The starting design is a nanobody against TsaE, the ATPase subunit of a tRNA-modifying complex, from 16SrIV.

Target: MIKKSNKIINCGTKISNKTSETKKEGFSFMEKIKNNKKYKNKNIIILLEGCVGSGKTIFAKGIGKNLNIKQNINSPTFVLSKIYKTKNRKLYHLDLYRYISSNTEDKTIIFLIEELLENIEKNDIILIESCKDISNLINFWNFKINFIFINEKTRNISLKEKINYE

Starting nanobody: EVQLQASGGGFVQPGGSLRLSCAASGSAINALYMGWFRQAPGKEREFVSAILMVGRGTSYYADSVKGRFTISRDNSKNTVYLQMNSLRAEDTATYYCAPWNPLTGRGDYDYWGQGTQVTVSS

Folding the sequences together gives this model.
């Protein structure tokens, strides 16, 4: 059998001029995923990449709202991660900021994420915040959203999808 | 309000055993990893043990307690346990539970509730 290579698709860029727009983009993103048969009954790994204050956690709040999560979704930077339960799935919210700010071994990060993946259920969502591009470190992601400052109020939000052929 | 309640401490002779419990409530239920920490008077709080709260529940131990302490969990009760065997005088401390960050090795101090005193003395 000839194995197809993995492929990264640029899905576009949005401009956000305030936090409510960034949150709306998170909501809309999650709505599109829920309606995509490709991801039915599958775990979904979402990378949120950007500097502190770039809108990653606000986008995550939009995802949480779409999933009807009632708890306030805040950055789990200190504790690494938090789990939010819904009726049909869990949201695992990870923040690698402290790893990026230190010389923590890449092998430790990879091992942690692989351990998590072995223990999650279908339809679960893993949402990873980082200040650097970790897509080469974590080969098993589905979406990468990049948050770039344009100015104090304005962010550039770009989306890439990784097509994983098996 | 206190979201993590540690209990089960007491007075015990060297070589004895105790079992600690940590009941989680509120947002502490959402932690991916839970850990045990201890603090003796005049010393800094130190890591003791931690456990992954989903799946098979991988466990982690400080070198000073490996082979003597066993962490476990009961997710139906949102509770984590620490079985402490072969206790030594240096294990005397107030024991706390908190969410744990495996990348930094630190606990989340915003969740500290009442600790439980463990005293090992002949």
């Amino acid at each position: 059998m000839i194995k197809k290579s993995n492929k990264i698709i640029n899905c576009g860029t949005k401009i956000s001029n305030k936090t409510s727009e960034t949150k709306k983009e998170g909501f809309s993103f999650m709505e599109k995923i829920k309606n995509n048969k490709k991801y039915k009954n599958k775990n979904i790994i979402i990378l949120l990449e950007g500097c502190v204050g770039s809108g990653k956690t606000i986008f995550a709040k939009g995802i949480g709202k779409n999933l009807n999560i009632k708890q306030n979704i805040n950055s789990p930077t200190f504790v690494l991660s938090k789990i939010y339960k819904t009726k049909n799935r869990k949201l695992y919210h990870l923040d690698l900021y402290r790893y990026i700010s230190s010389n923590t071994e890449d092998k430790t990060i990879i091992f942690l994420i692989e351990e998590l993946l072995e223990n999650i259920e279908k339809n679960d969502i893993i949402l990873i915040e980082s200040c650097k591009d970790i897509s080469n470190l974590i080969n098993f992601w589905n979406f990468k959203i990049n948050f770039i400052f344009i100015n104090e109020k304005t962010r550039n939000i770009s989306l890439k999808e990784k097509i994983n052929y098996e | 309000e206190v979201q993590l309640q540690a209990s089960g401490g007491g007075f015990v002779q060297p070589g004895g055993s105790l079992r600690l419990s940590c009941a989680a409530s509120g947002s502490a239920i959402n932690a991916l990893y839970m850990g045990w920490f201890r603090q003796a008077p005049g010393k800094e709080r130190e890591f003791v043990s931690a456990i992954l709260m989903v799946g098979r529940g991988t466990s982690y131990y400080a070198d000073s307690v490996k082979g003597r302490f066993t962490i476990s969990r009961d997710n139906s009760k949102n509770t984590v346990y620490l079985q402490m065997n072969s206790l030594r005088a240096e294990d005397t401390a107030t024991y706390y539970c908190a969410p744990w960050n495996p990348l930094t090795g630190r606990g989340d101090y915003d969740y500290w509730g009442q600790g439980t005193q463990v005293t090992v003395s002949s």

Numbering is sequential along each chain, not by an antibody scheme. All structures and binding effects here are computed, not measured, and may be mistaken.

The nanobody's CDR1 lies against the target strand carrying Ile83, its CDR2 meets the helix carrying Glu115 and Asn119, and its CDR3 covers the loop from Phe78 to Leu80. This design is the first reference. Each mutant carries two nanobody replacements, so neither can be judged alone.

## Mutant 1: CDR3

With Asn101Gln and Asp108Ile, computed binding goes down. Asn101 hydrogen-bonds to the backbone of target Phe78, and Asp108 rests on target Phe78 and Val79. Glutamine may overreach that bond, and isoleucine removes a polar group, but the mutant has no reliable pose to check.

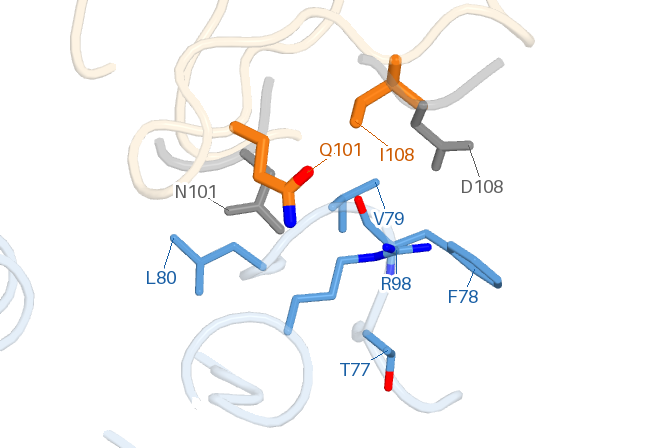
Asn101Gln and Asp108Ile near target Phe78 and Val79, with old side chains gray, new ones orange and target residues blue. Throughout, dashed lines are the polar contacts of just the one model drawn; the text follows the consensus of the predictions, so the two can differ.

## Mutant 2: CDR3

Predicted affinity is lower for Asn101Asp with Leu103Ala, and the pose is uncertain. Aspartate lacks the amide that can donate a hydrogen bond to the target backbone. Alanine is probably too short to fill Leu103's place among target Leu80, Thr108, Ile109 and Leu112.

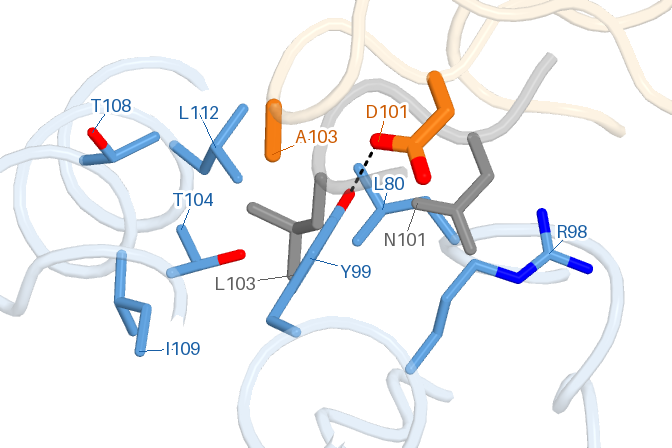
Leu103Ala and Asn101Asp beside target Leu80, Ile109 and Leu112.

## Mutant 3: CDR2

Leu52Asn and Arg56His bring computed binding down, leaving no dependable pose. Leu52 packs against target Glu115 and Asn119, where asparagine would offer less nonpolar surface. Histidine, shorter and mostly neutral, is unlikely to keep Arg56's salt bridge to target Glu118.

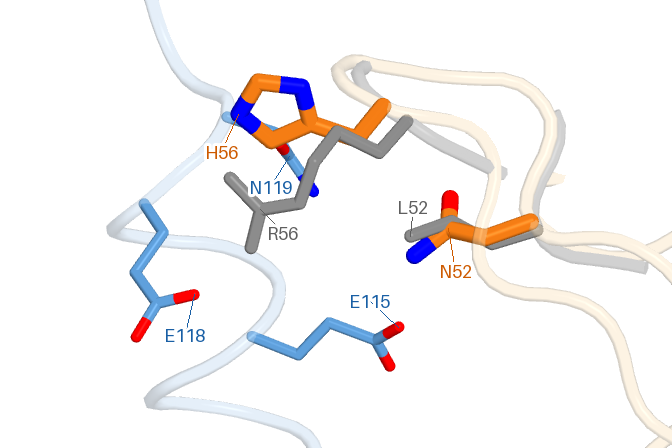
Leu52Asn and Arg56His with target Glu115, Glu118 and Asn119.

## Mutant 4: CDR1 and CDR2

Combining Leu32Asn with Gly55Ala gives lower predicted affinity and an unresolved pose. Leu32 nestles among target Ser81, Ile83, Tyr92 and Leu116, a largely hydrophobic patch that probably suits an amide poorly. Gly55 only grazes target Asn119.

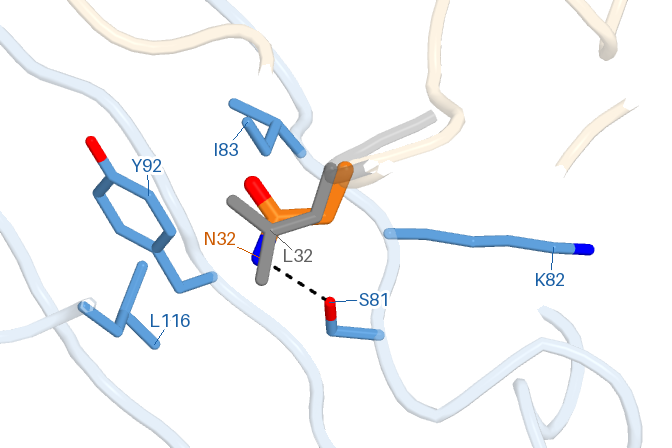
Leu32Asn among target Ser81, Ile83, Tyr92 and Leu116.

## Mutant 5: CDR2 and CDR3

For Gly55Ser with Tyr111Ile, computed binding goes down, and the mutant cannot be placed reliably. Gly55 and Tyr111 merely brush target Asn119 and Lys82, respectively, so the contacts do not explain the loss. Glycine may permit a turn that other residues strain.

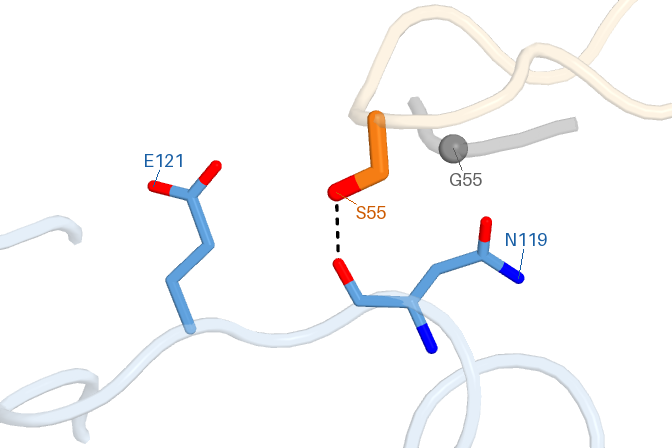
Gly55Ser near target Asn119 and Glu121.

## Mutant 6: CDR2

Val54Met and Arg56Asp lower predicted affinity. Val54 leans on target Tyr92, where methionine may be too long, and aspartate would put a negative charge near target Glu118 in place of a salt bridge. Without a trustworthy pose, both explanations are tentative.

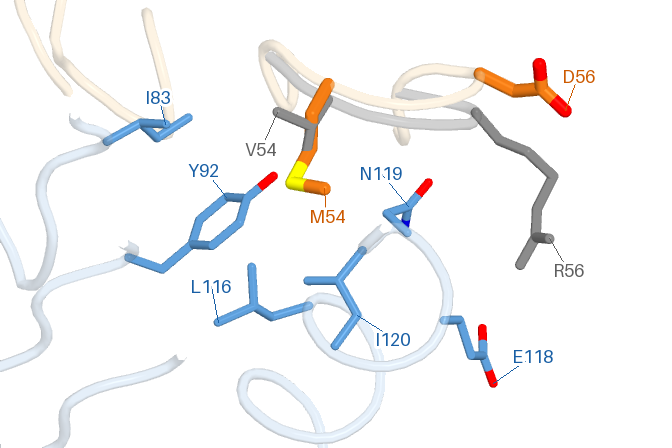
Val54Met and Arg56Asp with target Tyr92, Glu118 and Asn119.

## Mutant 7: CDR2 and CDR3

Computed binding goes up with Thr58Gly and Pro102Arg. Pro102 lay against target Leu80 and Leu112. Arginine instead runs along target Phe111 and Leu112 and forms a salt bridge with target Glu115. Gly58 gives up threonine's hydrogen bond to that glutamate, while nanobody Tyr33 gains packing against it. The charge pair plausibly outweighs the lost bond. This mutant becomes the reference.

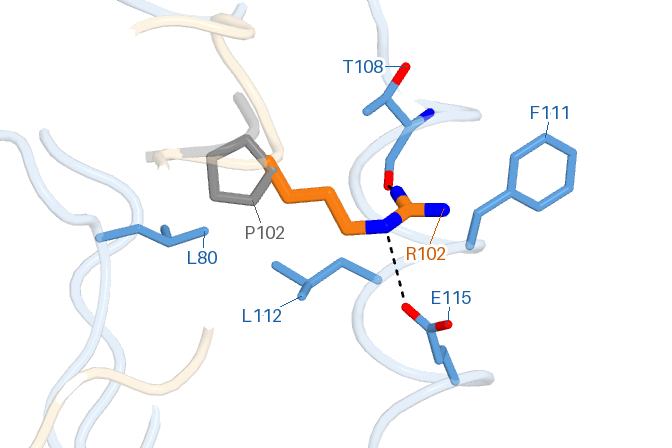
Pro102Arg beside target Phe111, Leu112 and Glu115.

## Mutant 8: CDR1 and CDR3

Leu32Gly with Arg102Tyr has much lower predicted affinity and no credible pose. Glycine has no side chain to cover the patch around target Ile83 and Tyr92, and tyrosine cannot form the salt bridge with target Glu115. Either loss could be costly.

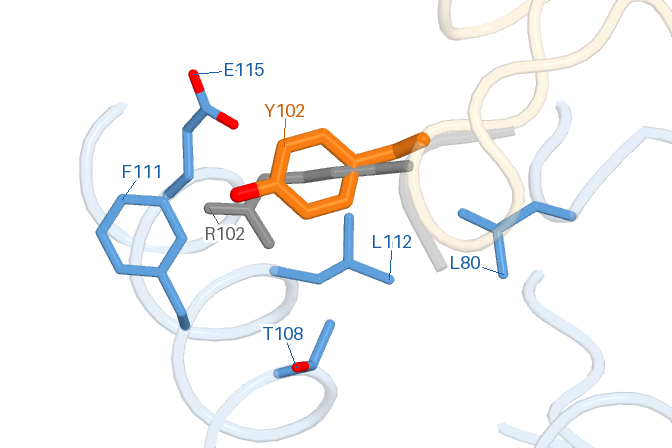
Arg102Tyr near target Phe111, Leu112 and Glu115.

## Mutant 9: CDR1 and CDR3

When Leu32Asn is paired with Asn101Ser, computed binding goes down sharply and the pose is again doubtful. Asparagine brings polarity to the target's hydrophobic patch, and serine may fall short of the backbone of target Phe78.

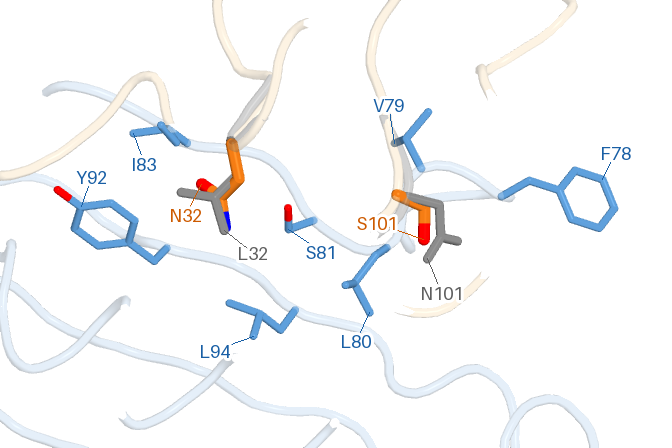
Leu32Asn and Asn101Ser laid onto the reference pose, near target Phe78, Ile83 and Tyr92.

## Mutant 10: CDR2 and CDR3

Predicted affinity is higher with Gly57Arg and Gly107Ile. Arg57 keeps glycine's backbone hydrogen bond to target Asn119, and position 107 has no steady target contact before or after.

The differences lie elsewhere. Nanobody Asp108 now packs against target Leu80 and hydrogen-bonds to the backbone of target Leu80 and Ser81. Nanobody Asn101 loses its bond to target Phe78, and nanobody Asn30 its packing on target Ile83. Replacing glycines may favor a different loop shape. Both replacements enter the reference.

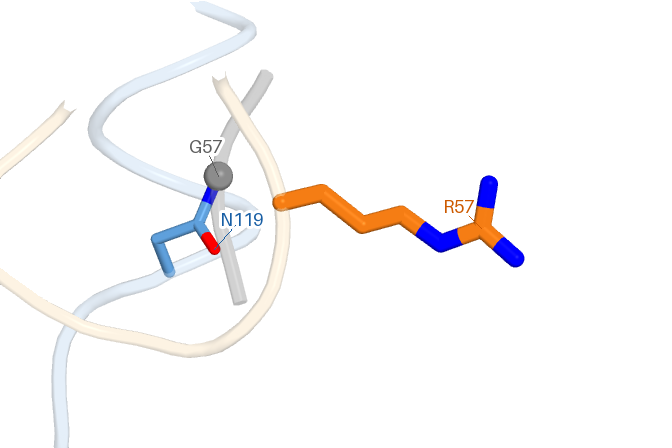
Gly57Arg next to target Asn119.

## Mutant 11: CDR1 and CDR2

Leu32Tyr and Leu52Ile send computed binding far down, with no well-defined pose. Tyrosine may be too bulky for leucine's place by target Ser81, Ile83 and Tyr92. Isoleucine branches nearer the backbone and may sit differently against target Glu115 and Asn119.

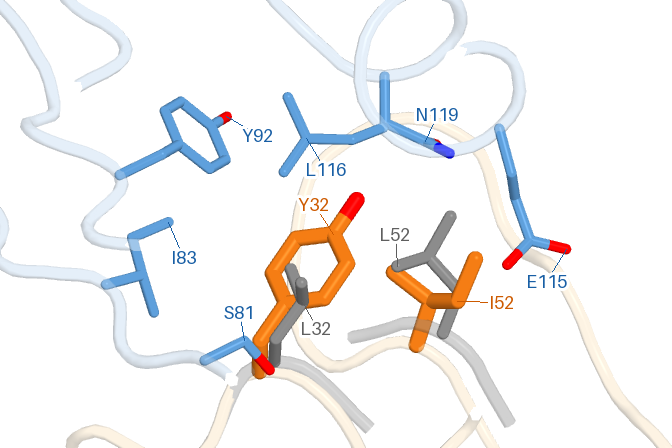
Leu32Tyr and Leu52Ile with target Ile83, Tyr92, Glu115 and Asn119.

## Mutant 12: CDR2 and CDR3

With Arg56Tyr and Asn101Tyr, predicted affinity is far lower, and no pose is convincing. In the reference, Arg56 holds target Asn119 only through a backbone hydrogen bond. Asn101 now touches target Leu80 and hydrogen-bonds to target Tyr99, a spot that a large ring could crowd.

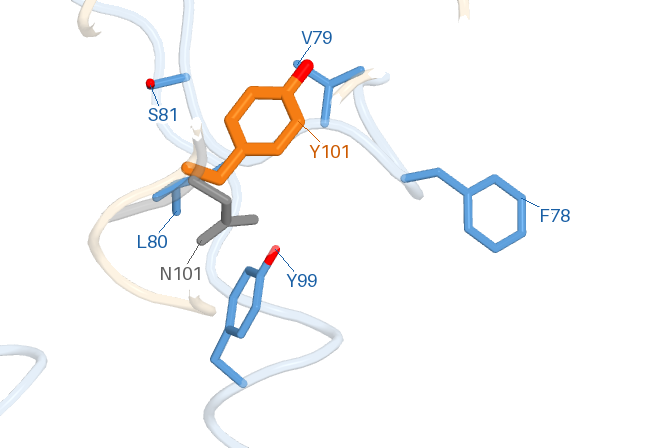
Asn101Tyr laid onto the reference pose, near target Leu80 and Tyr99.

## Mutant 13: CDR1 and CDR2

Ala31Thr with Arg56Gln raises predicted affinity. Threonine, like alanine, only skims target Ile83, and glutamine preserves the backbone bond to target Asn119, so a positive charge at position 56 appears dispensable here. Nanobody Leu32 gains packing against target Lys82, but the contacts explain little of the gain. This mutant is the new reference.

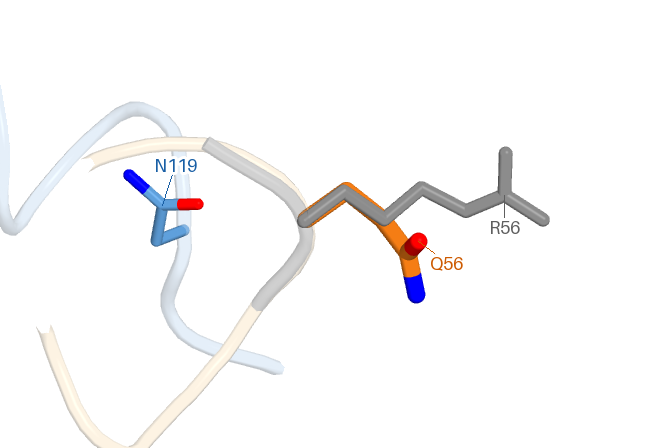
Arg56Gln next to target Asn119.

## Mutant 14: CDR1 and CDR2

Computed binding goes down steeply for Leu32Asp with Arg57Gly, and the pose becomes unreliable. Aspartate would bury a charge near target Ile83, Tyr92 and Leu116. Glycine made the same backbone bond to target Asn119 in earlier designs, so position 32 is the likelier cause.

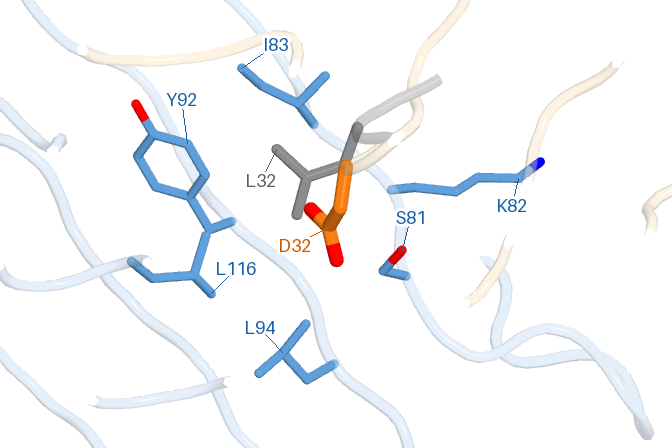
Leu32Asp laid onto the reference pose, among target Ile83, Tyr92 and Leu116.

## Mutant 15: CDR1 and CDR3

Thr31Ile and Asp108Asn give much lower predicted affinity, without a secure pose. Thr31 hardly meets the target, whereas Asp108 hydrogen-bonds to the backbone of target Leu80 and Ser81. A carboxylate accepts such bonds through both oxygens, which asparagine's amide may fail to match.

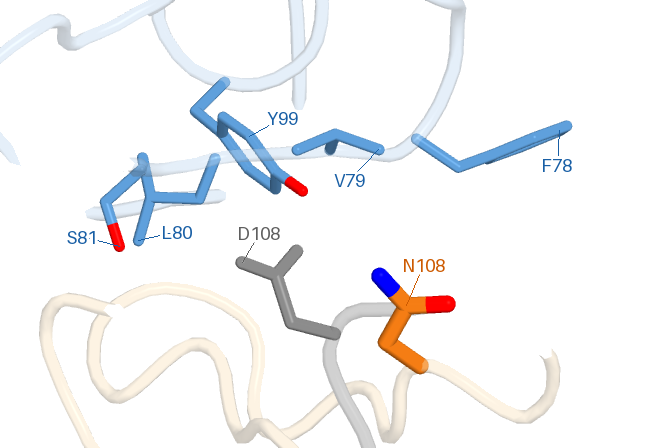
Asp108Asn laid onto the reference pose, near target Val79, Leu80 and Ser81.

## Mutant 16: CDR1 and CDR2

With Leu32Phe and Arg57His, computed binding goes down a long way. Phenylalanine keeps leucine's contacts and also reaches target Leu94, while histidine retains the backbone bond to target Asn119.

Nanobody Asn30 regains packing on target Ile83, and Asn101 trades packing on target Leu80 for target Tyr99. However, nanobody Asp108 loses its bond to target Ser81, and nanobody Tyr109 leaves target Lys82. The larger ring may shift the nanobody enough to loosen CDR3.

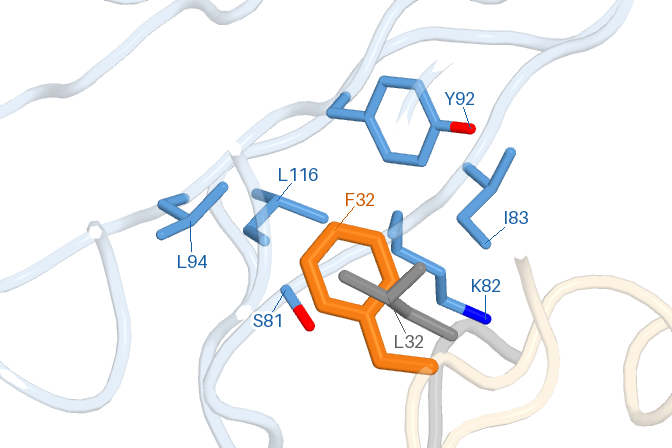
Leu32Phe among target Ile83, Tyr92, Leu94 and Leu116.

## The resulting design

Mutant 13 is the best overall, carrying Ala31Thr, Arg56Gln, Gly57Arg, Thr58Gly, Pro102Arg and Gly107Ile. Its predicted affinity is far higher than the starting design's, and its modelled interface is moderately confident.

Final nanobody: EVQLQASGGGFVQPGGSLRLSCAASGSAINTLYMGWFRQAPGKEREFVSAILMVGQRGSYYADSVKGRFTISRDNSKNTVYLQMNSLRAEDTATYYCAPWNRLTGRIDYDYWGQGTQVTVSS

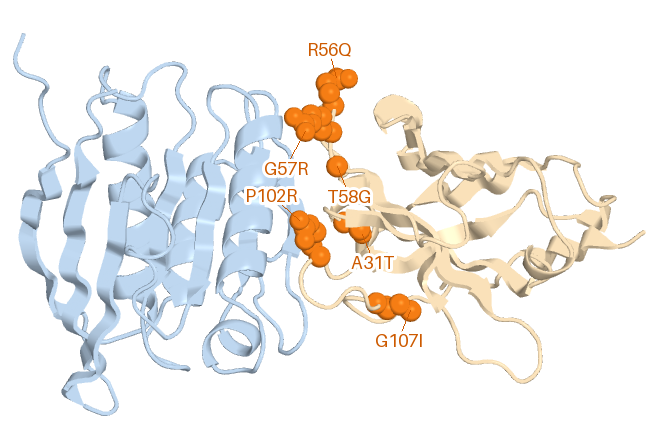
The final complex, with the target pale blue, the nanobody pale orange and side chains that differ from the start as orange spheres.

## What the predictions favor

The predictions favor leucine at nanobody position 32, against target Ile83, Tyr92 and Leu116. Every mutant with a smaller, polar, charged or aromatic residue there fares worse, though always alongside a second replacement. Nonpolar Leu52, Val54 and Leu103 supply further packing and are best kept.

Target Glu115 appears to suit a long, positive side chain at nanobody position 102, supported by hydrogen bonds from nanobody Tyr33 and Tyr60. The backbone of target Leu80 and Ser81 favors the carboxylate of nanobody Asp108, and target Tyr99 the compact amide of nanobody Asn101. Nanobody Asn30 pairs with the backbone of target Ile83, and Gln56 and Arg57 hold target Asn119 through backbone bonds.

The predictions argue against shortening Leu103, replacing Gly55, or putting an acid or a ring at nanobody position 56. Extra bulk also calls for caution, since a side chain can touch more of the target while computed binding goes down.